# Mutating a minibinder against an archaeal ATP-binding protein

The starting design is an 84-residue minibinder that lays its second and third helices against a mostly helical face of an archaeal ATP-binding protein. All structures and binding effects here are computed, not measured, and may be mistaken.

Target: MKIIFIRGLPGTGKTAVAEILKTKLPNSELISVDNFKLKSMSKGKDFKTAKNFAYNETLKKLYKFNLMKKDYCIVEELICEEEFLKKLYEFINKTNADHYWFRVMRKLKDLLEVESKRDRKIKNTVEDFNKLKEDTEALKIQGEYLIKNDDLDLTANKILNFLR

Starting design: MKEKEVKKLIKELKKIAEEGDGKKFDKLFDKIINELLDMKDHPNPIAFFDEVFDAQEVFYEQFFDKYSKKSDKKKKKKKKKKKR

Predicted starting complex, target first:
């Protein structure tokens, strides 16, 4: 199984890119880690509990898809957490899965514009985005390919060409 | 390893999860995952992964329950000092 990891800040379009890849890759699965966090928090769990639930569900799905002989698995998440990265590499080492890391990026002004249009009580500030960027960059991932997401189809095609 | 032995280890893992012992849990969890990946004599090992990850969810709940109670005690202590 080939695993395509896509990380990026809120508003970078990482989810949309991952969805395009799923439509183009045969025998593939998509894991949107943040959806598990949202599901757990909607049941009244705190963020730390919701995060650990999401990581647990992601790893469970990865093991199941590996046993089902899926050809591709796309995993999209912010990934600021060294603990989760360690667990992902444990899975990779146990299964001998091929893996690829991509970081989808956009200019801060574009992230703030997307955030201003969201219907949310609490919105990310410039300071929040800067901290998320710092935390993301502090976590070094060997072989991570950086992509500016100016066009969704172009970004998806760059990732597809990298797999070939 | 035979299916009966894996079931014994999963039962032990569930016990350790309820105790909240992170070191024992991590060691046994890793062992069970490796055995399930190499389990060629069972037609459908996928169901055992559900049980193993259910035990991990219980472990996290027990760990966070203990941690949350400790944090609440610290918050109450700080509020009392500020009022005096």
């Amino acid at each position: 199984m080939k695993i395509i990891f896509i990380r990026g800040l809120p508003g970078t379009g990482k989810t949309a890119v991952a969805e395009i890849l799923k439509t183009k890759l045969p025998n593939s699965e998509l894991i949107s880690v943040d959806n598990f966090k949202l599901k757990s928090m909607s049941k009244g769990k705190d963020f730390k509990t919701a995060k650990n639930f999401a990581y647990n569900e992601t790893l469970k799905k990865l093991y199941k898809f590996n046993l089902m002989k899926k050809d591709y698995c796309i995993v999209e998440e912010l990934i600021c957490e060294e603990e989760f990265l360690k667990k992902l590499y444990e899975f990779i080492n146990k299964t001998n899965a091929d893996h690829y890391w991509f970081r989808v990026m956009r200019k801060l002004k574009d992230l703030l514009e997307v955030e201003s249009k969201r219907d949310r009580k609490i919105k990310n500030t410039v300071e929040d985005f800067n901290k998320l960027k710092e935390d993301t960059e502090a976590l070094k991932i060997q072989g991570e390919y950086l992509i500016k997401n100016d066009d969704l189809d172009l970004t998806a095609n760059k990732i597809l060409n990298f797999l070939r | 390893m035979k299916e009966k032995e894996v079931k014994k280890l999963i039962k032990e893992l569930k016990k350790i999860a309820e105790e909240g012992d992170g070191k024992k849990f991590d060691k046994l969890f890793d062992k069970i995952i490796n055995e399930l990946l190499d389990m060629k004599d069972h037609p459908n090992p996928i169901a055992f992964f559900d049980e193993v990850f259910d035990a991990q969810e219980v472990f996290y709940e027990q760990f966070f329950d203990k941690y949350s109670k400790k944090s609440d005690k610290k918050k109450k202590k700080k509020k009392k000092k500020k009022k005096r």

On helix 2, binder Ile33 and Leu37 meet target Tyr63 and Lys94. Helix 3 runs from target Leu67 to Lys48, with binder Phe53 near the middle. Each variant is compared with the working design, the best so far.

## Leucine in place of Phe64

Problem: Binder Phe64, on helix 3, rests against target Lys48 and Asn52. Assume leucine replaces it. Is binding predicted to drop?

Solution: No, it's predicted to rise, and this becomes the working design. Leu64 keeps the Lys48 contact, and binder Asp50 gains a salt bridge to target Lys60. A smaller side chain may let the helix settle better.

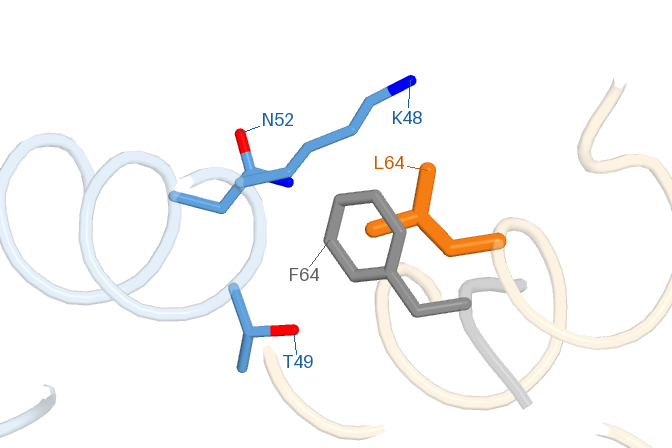
Leucine in place of Phe64 near target Lys48, Thr49 and Asn52, with the old side chain gray, the new orange and target residues blue. Dashes in these pictures mark polar contacts in a single prediction; only those that persist from model to model count as bonds in the text.

## Phenylalanine in place of Lys75

Problem: Binder Lys75, farther along helix 3, has no lasting target contact. If the working design acquires phenylalanine here, which direction would predicted binding move?

Solution: Probably nowhere. The ring finds no steady partner either, and the mutation is set aside.

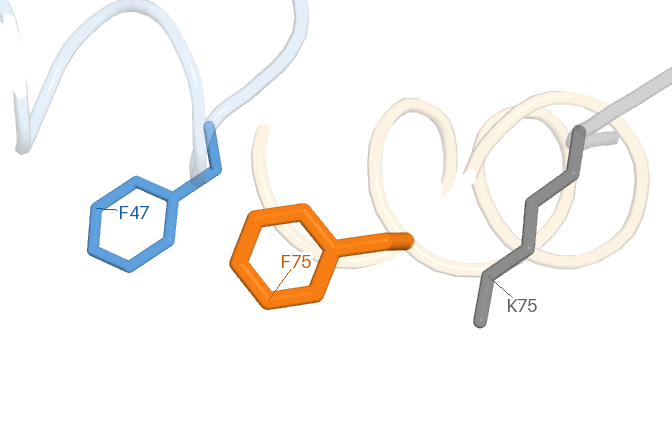
Phenylalanine in place of Lys75 near target Phe47, with the old binder overlaid on the new pose.

## Valine in place of Phe53

Problem: Binder Phe53 nestles among target Asn56, Leu59, Lys60 and Tyr63. Gain, loss or no change from valine?

Solution: A large predicted loss, with no reliable bound arrangement. Short, branched valine probably cannot span the ring's four neighbours.

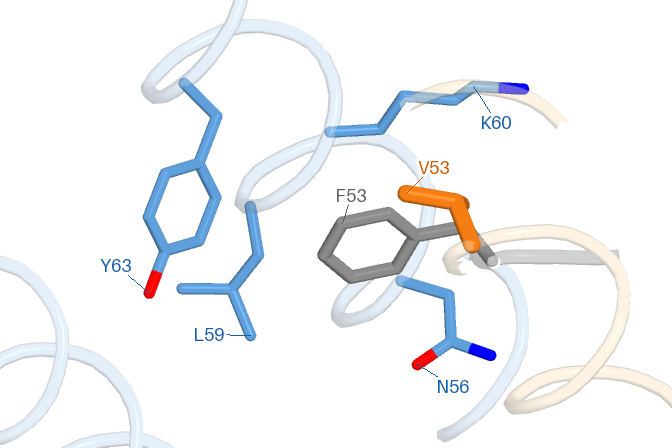
Valine in place of Phe53, overlaid on the earlier pose, with target Asn56, Leu59, Lys60 and Tyr63.

## Leucine in place of Phe53, arginine in place of Lys78

Problem: Assume leucine replaces that same central ring, and arginine replaces binder Lys78, which has no steady target contact. Is binding predicted to drop?

Solution: Yes, steeply, and the binder's placement becomes uncertain. Leucine, lacking the broad flat face, is the likelier cause, though the mutations are not separated.

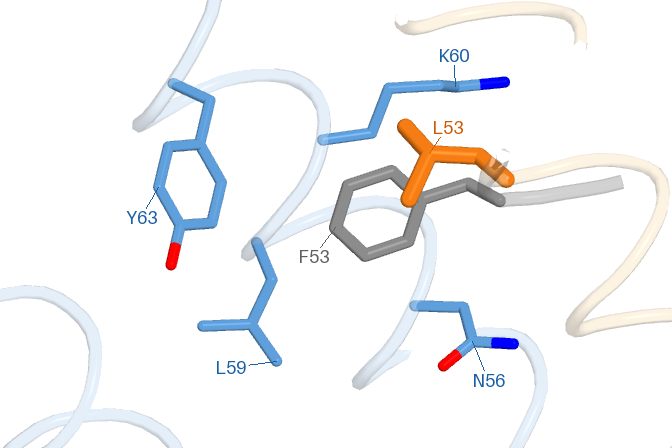
Leucine in place of Phe53, overlaid on the earlier pose, with target Asn56, Leu59, Lys60 and Tyr63.

## Leucine in place of Ile33, valine in place of Leu37

Problem: Binder Ile33 and Leu37 both touch target Tyr63 and Lys94, and Leu37 also reaches Thr95. With leucine at 33 and valine at 37, which way would predicted binding move?

Solution: Far downward, most likely, with no dependable docking. Valine shortens the reach and suits helices less well, but either mutation could contribute.

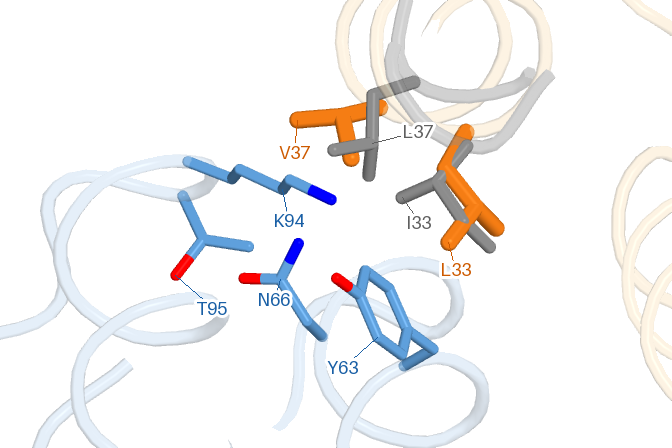
Leucine in place of Ile33 and valine in place of Leu37, near target Tyr63, Asn66, Lys94 and Thr95.

## Asparagine in place of Glu57

Problem: Binder Glu57, on helix 3, leans on target Phe53 and hydrogen-bonds to target Asn56. Gain, loss or no change from asparagine?

Solution: A predicted gain, carried forward. Asn57 keeps both contacts and adds a hydrogen bond to target Glu57. Binder Asp54 gains a salt bridge to target Lys60, though it also nears that like-charged glutamate. The compact amide probably fits well while donating to an acid the old residue would repel.

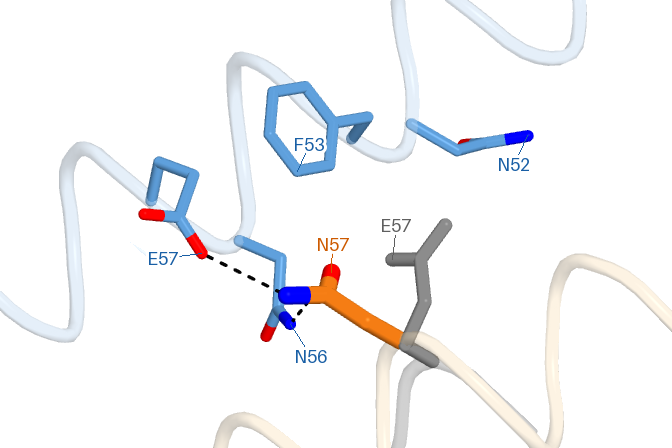
Asparagine in place of binder Glu57, near target Asn52, Phe53, Asn56 and Glu57.

## Phenylalanine in place of Leu37

Problem: Binder Leu37 now lies against target Tyr63 and Lys94. Assume phenylalanine is introduced. Is binding predicted to drop?

Solution: Yes, sharply, and no convincing complex emerges. The rigid ring may be too bulky for this space.

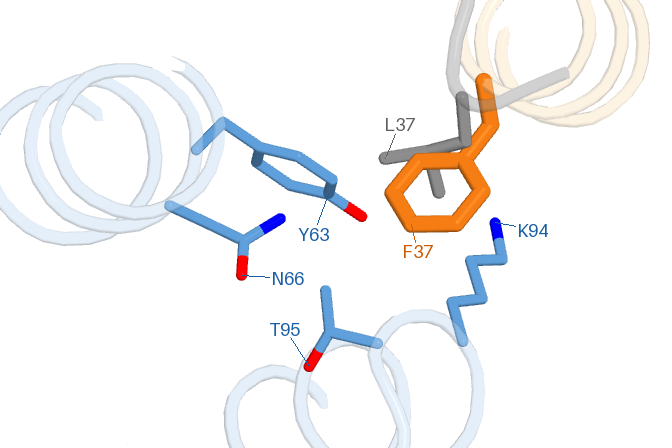
Phenylalanine in place of Leu37, near target Tyr63, Asn66, Lys94 and Thr95.

## Lysine in place of Ile33, aspartate in place of Glu61

Problem: Binder Ile33 touches target Tyr63 and Lys94, while binder Glu61 forms a salt bridge with target Lys45. With lysine at 33 and aspartate at 61, where would predicted binding go?

Solution: Most likely far down, with no trustworthy placement. Lysine brings positive charge beside target Lys94, and the shorter acid may miss Lys45. Either could be responsible.

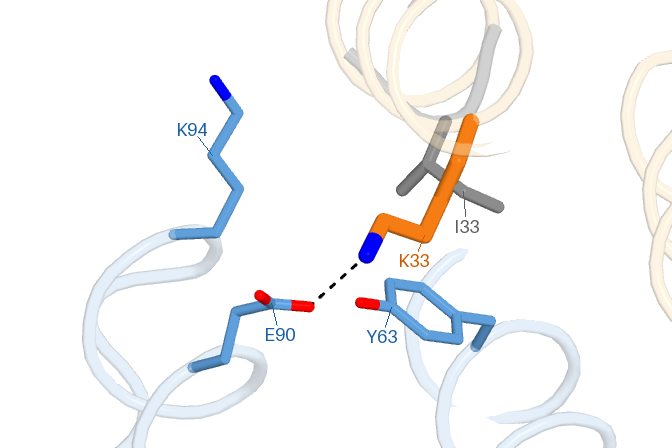
Lysine in place of Ile33, near target Tyr63, Glu90 and Lys94.

## Threonine in place of Asn57

Problem: Binder Asn57 touches target Phe53 and hydrogen-bonds to target Asn56 and Glu57. Gain, loss or no change from threonine?

Solution: A large predicted loss. Thr57 only grazes target Phe53 and Asn56, and both hydrogen bonds vanish. Its hydroxyl probably sits too near the backbone to replace the amide.

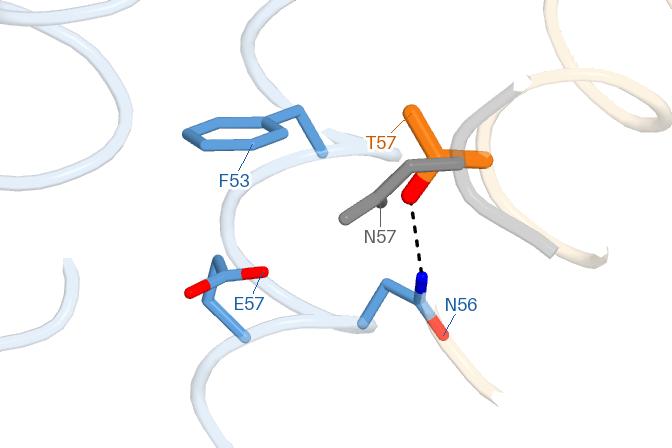
Threonine in place of Asn57, near target Phe53, Asn56 and Glu57.

## Lysine in place of Asn57

Problem: Assume lysine instead replaces binder Asn57, with its bonds to target Asn56 and Glu57. Is binding predicted to drop?

Solution: Yes, heavily, leaving the docking unresolved. Lysine could in principle pair with target Glu57, but it may be too long and be repelled by target Lys60. Removing negative charge here is apparently not enough.

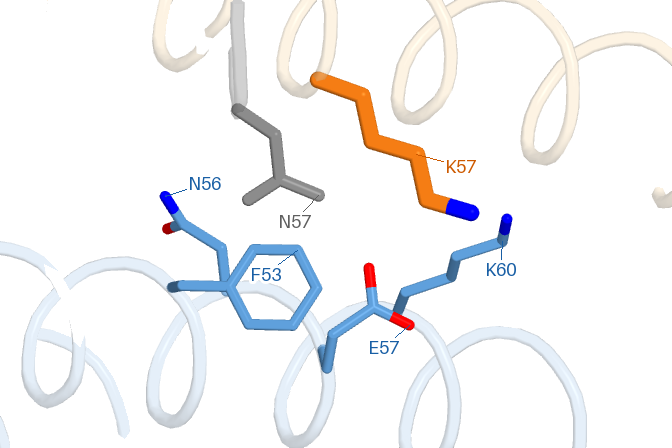
Lysine in place of Asn57, near target Phe53, Asn56, Glu57 and Lys60.

## Methionine in place of Phe53

Problem: Binder Phe53 still contacts target Asn56, Leu59, Lys60 and Tyr63. If it becomes methionine, which direction would predicted binding move?

Solution: Steeply downward, most likely, with no settled binding position. Since valine and the leucine-bearing variant also fare badly, the site seems to need the ring's shape as well as its hydrophobicity.

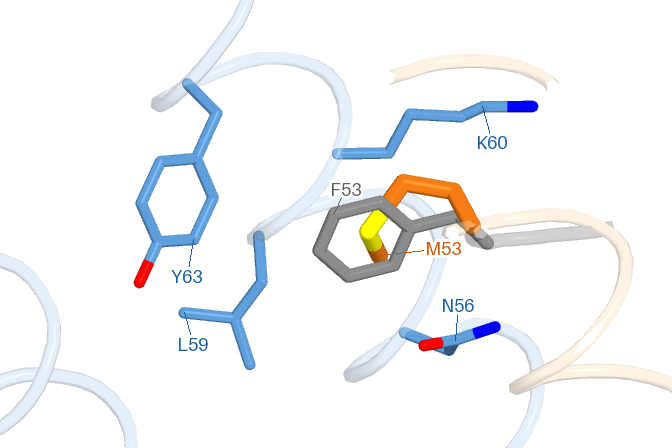
Methionine in place of Phe53, overlaid on the earlier pose, with target Asn56, Leu59, Lys60 and Tyr63.

## Glutamate in place of Gln56, serine in place of Glu61

Problem: Binder Gln56 rests on target Asn56, and binder Glu61 pairs with target Lys45. Gain, loss or no change from glutamate at 56 and serine at 61?

Solution: A large predicted loss, without a credible bound structure. Serine cannot form the salt bridge, and glutamate may be costly to bury. Their shares are unknown.

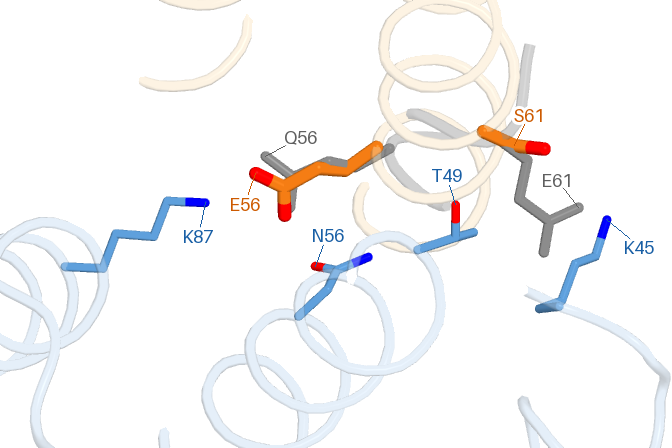
Glutamate in place of Gln56 and serine in place of Glu61, near target Lys45, Thr49, Asn56 and Lys87.

## Leucine in place of Ile33, glutamine in place of Tyr60

Problem: Binder Ile33 touches target Tyr63 and Lys94, while binder Tyr60 now just brushes target Lys87. Assume leucine at 33 and glutamine at 60. Is binding predicted to drop?

Solution: No, it's predicted to stay about level, and neither is kept. Gln60 meets target Asn52 and hydrogen-bonds to target Asn56, while Leu33 retains only Tyr63. Binder Asp54 loses target Lys60, and binder Asn57 loses target Phe53, so the changes may cancel. Leucine's tolerance here points to valine at 37 in the earlier paired loss.

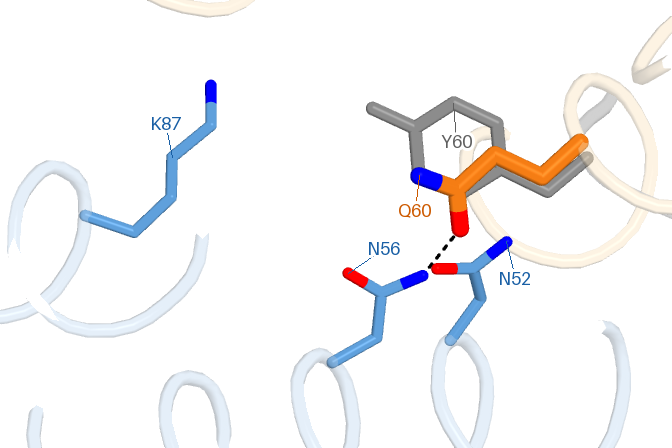
Glutamine in place of Tyr60, near target Asn52, Asn56 and Lys87.

## Tyrosine in place of Phe49, phenylalanine in place of Lys75

Problem: Binder Phe49, early in helix 3, lies on target Tyr63 and Leu67, while binder Lys75 has no steady partner. With tyrosine at 49 and phenylalanine at 75, which way would predicted binding move?

Solution: Upward, most likely, and both join the working design. Tyr49 keeps the old contacts and adds target Lys64, and binder Pro45 now meets target Leu67. Phe75 still has no steady partner and was neutral alone, so tyrosine's extra reach is the probable cause.

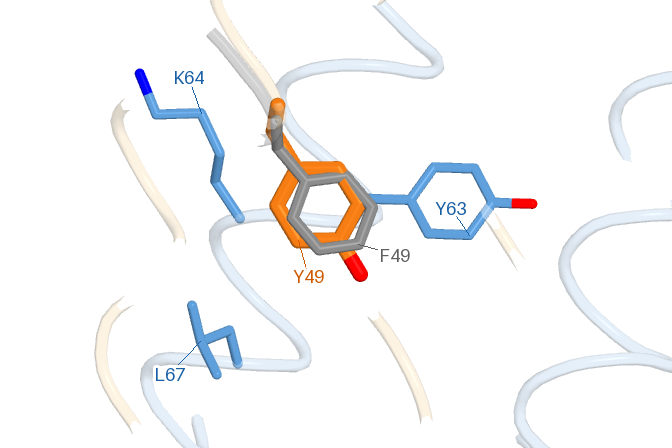
Tyrosine in place of Phe49, near target Tyr63, Lys64 and Leu67.

## Aspartate in place of Lys81, glutamate in place of Lys83

Problem: Binder Lys81 and Lys83, near the C-terminus, make no lasting target contact. Gain, loss or no change from aspartate at 81 and glutamate at 83?

Solution: Essentially no predicted change, so neither is kept. The acids also find no partner, presumably being too distant to matter.

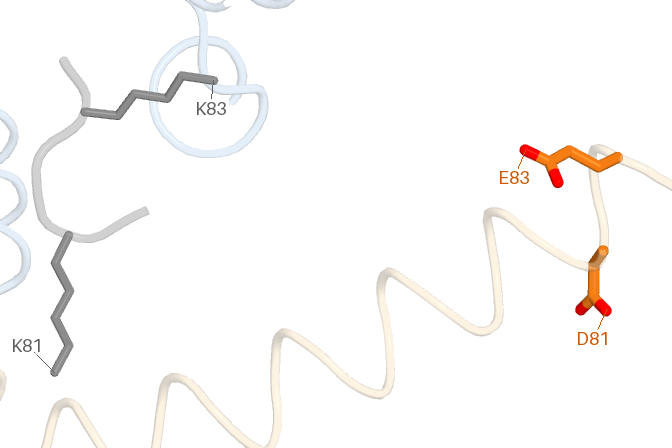
Aspartate in place of Lys81 and glutamate in place of Lys83, with the old binder overlaid on the new pose and no target residue close enough to draw.

## Alanine in place of Val52, asparagine in place of Tyr60

Problem: Binder Val52 has no steady target contact, and binder Tyr60 now rests on target Asn56. Assume alanine at 52 and asparagine at 60. Is binding predicted to drop?

Solution: No, it's predicted to rise, and both are kept. Ala52 stays clear of the target, and Asn60 only skims target Asn52. Target Asn56 gains a backbone hydrogen bond with binder Phe53 and packing from binder Asn57. Less bulk may let helix 3 seat better, but neither mutation can be credited alone.

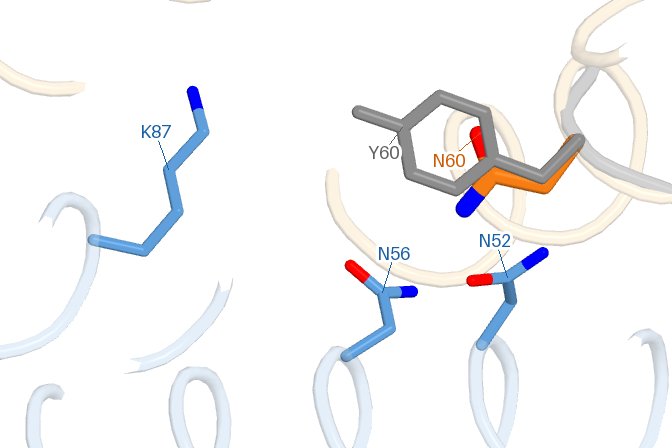
Asparagine in place of Tyr60, near target Asn52, Asn56 and Lys87.

## Tryptophan in place of Ile33

Problem: Binder Ile33 sits against target Tyr63 and Lys94. If the working design acquires tryptophan here, where would predicted binding go?

Solution: Far downward, most likely, with no reliable placement. The double ring probably overcrowds a spot that accepts isoleucine or leucine.

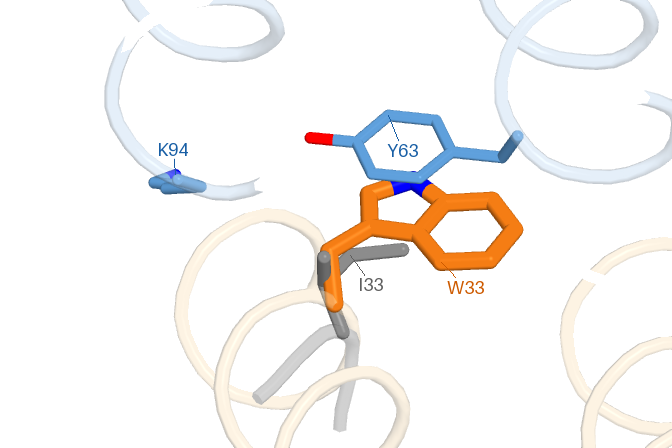
Tryptophan in place of Ile33, near target Tyr63 and Lys94.

## Aspartate in place of Asn34, isoleucine in place of Gln56

Problem: Binder Asn34 hydrogen-bonds to target Lys94, and binder Gln56 touches target Asn56. Gain, loss or no change from aspartate at 34 and isoleucine at 56?

Solution: A large predicted loss, with the docking uncertain. Aspartate could plausibly pair with Lys94, so suspicion falls on branched, nonpolar isoleucine beside a polar partner, though this is not isolated.

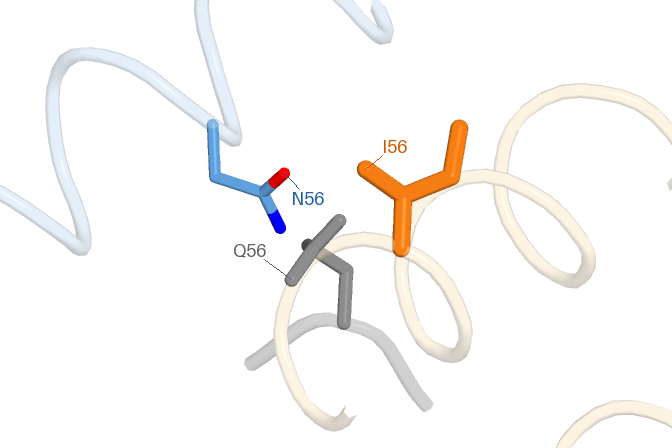
Isoleucine in place of Gln56, overlaid on the earlier pose, with target Asn56.

## What this target wants

The best design carries Tyr49, Ala52, Asn57, Asn60, Leu64 and Phe75. It is predicted to bind far better than the start, with a confidently modelled interface.

Final design: MKEKEVKKLIKELKKIAEEGDGKKFDKLFDKIINELLDMKDHPNPIAFYDEAFDAQNVFNEQFLDKYSKKSDKKFKKKKKKKKR

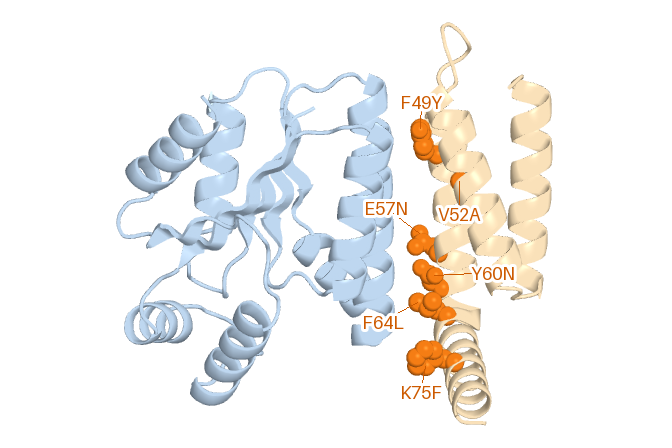
The final complex, with the target pale blue, the binder pale orange and side chains that differ from the start as orange spheres.

The predictions favor a hydrophobic core around target Tyr63: phenylalanine at binder position 53, tyrosine at 49, leucine at 37, and isoleucine or perhaps leucine at 33. Binder Pro45 and Ile46 extend it over target Leu67.

Near target Asn56 and Glu57, they favor amides: asparagine at binder 57 and, less certainly, glutamine at 56. Farther along helix 3, smaller residues at 60 and 64 appear preferable to rings. Binder Asp30, Asp50, Asp54, Glu61 and Asp65 pair with the target's lysines and seem worth keeping.

The predictions argue against giving up the ring at binder 53, putting rings at 33 or 37, or using threonine or lysine at 57. Shortening Leu37 or Glu61 and putting lysine at 33 also look risky, although these appear only in paired mutations. The mutations tried in the binder's lysine-rich tail offer no predicted benefit of their own.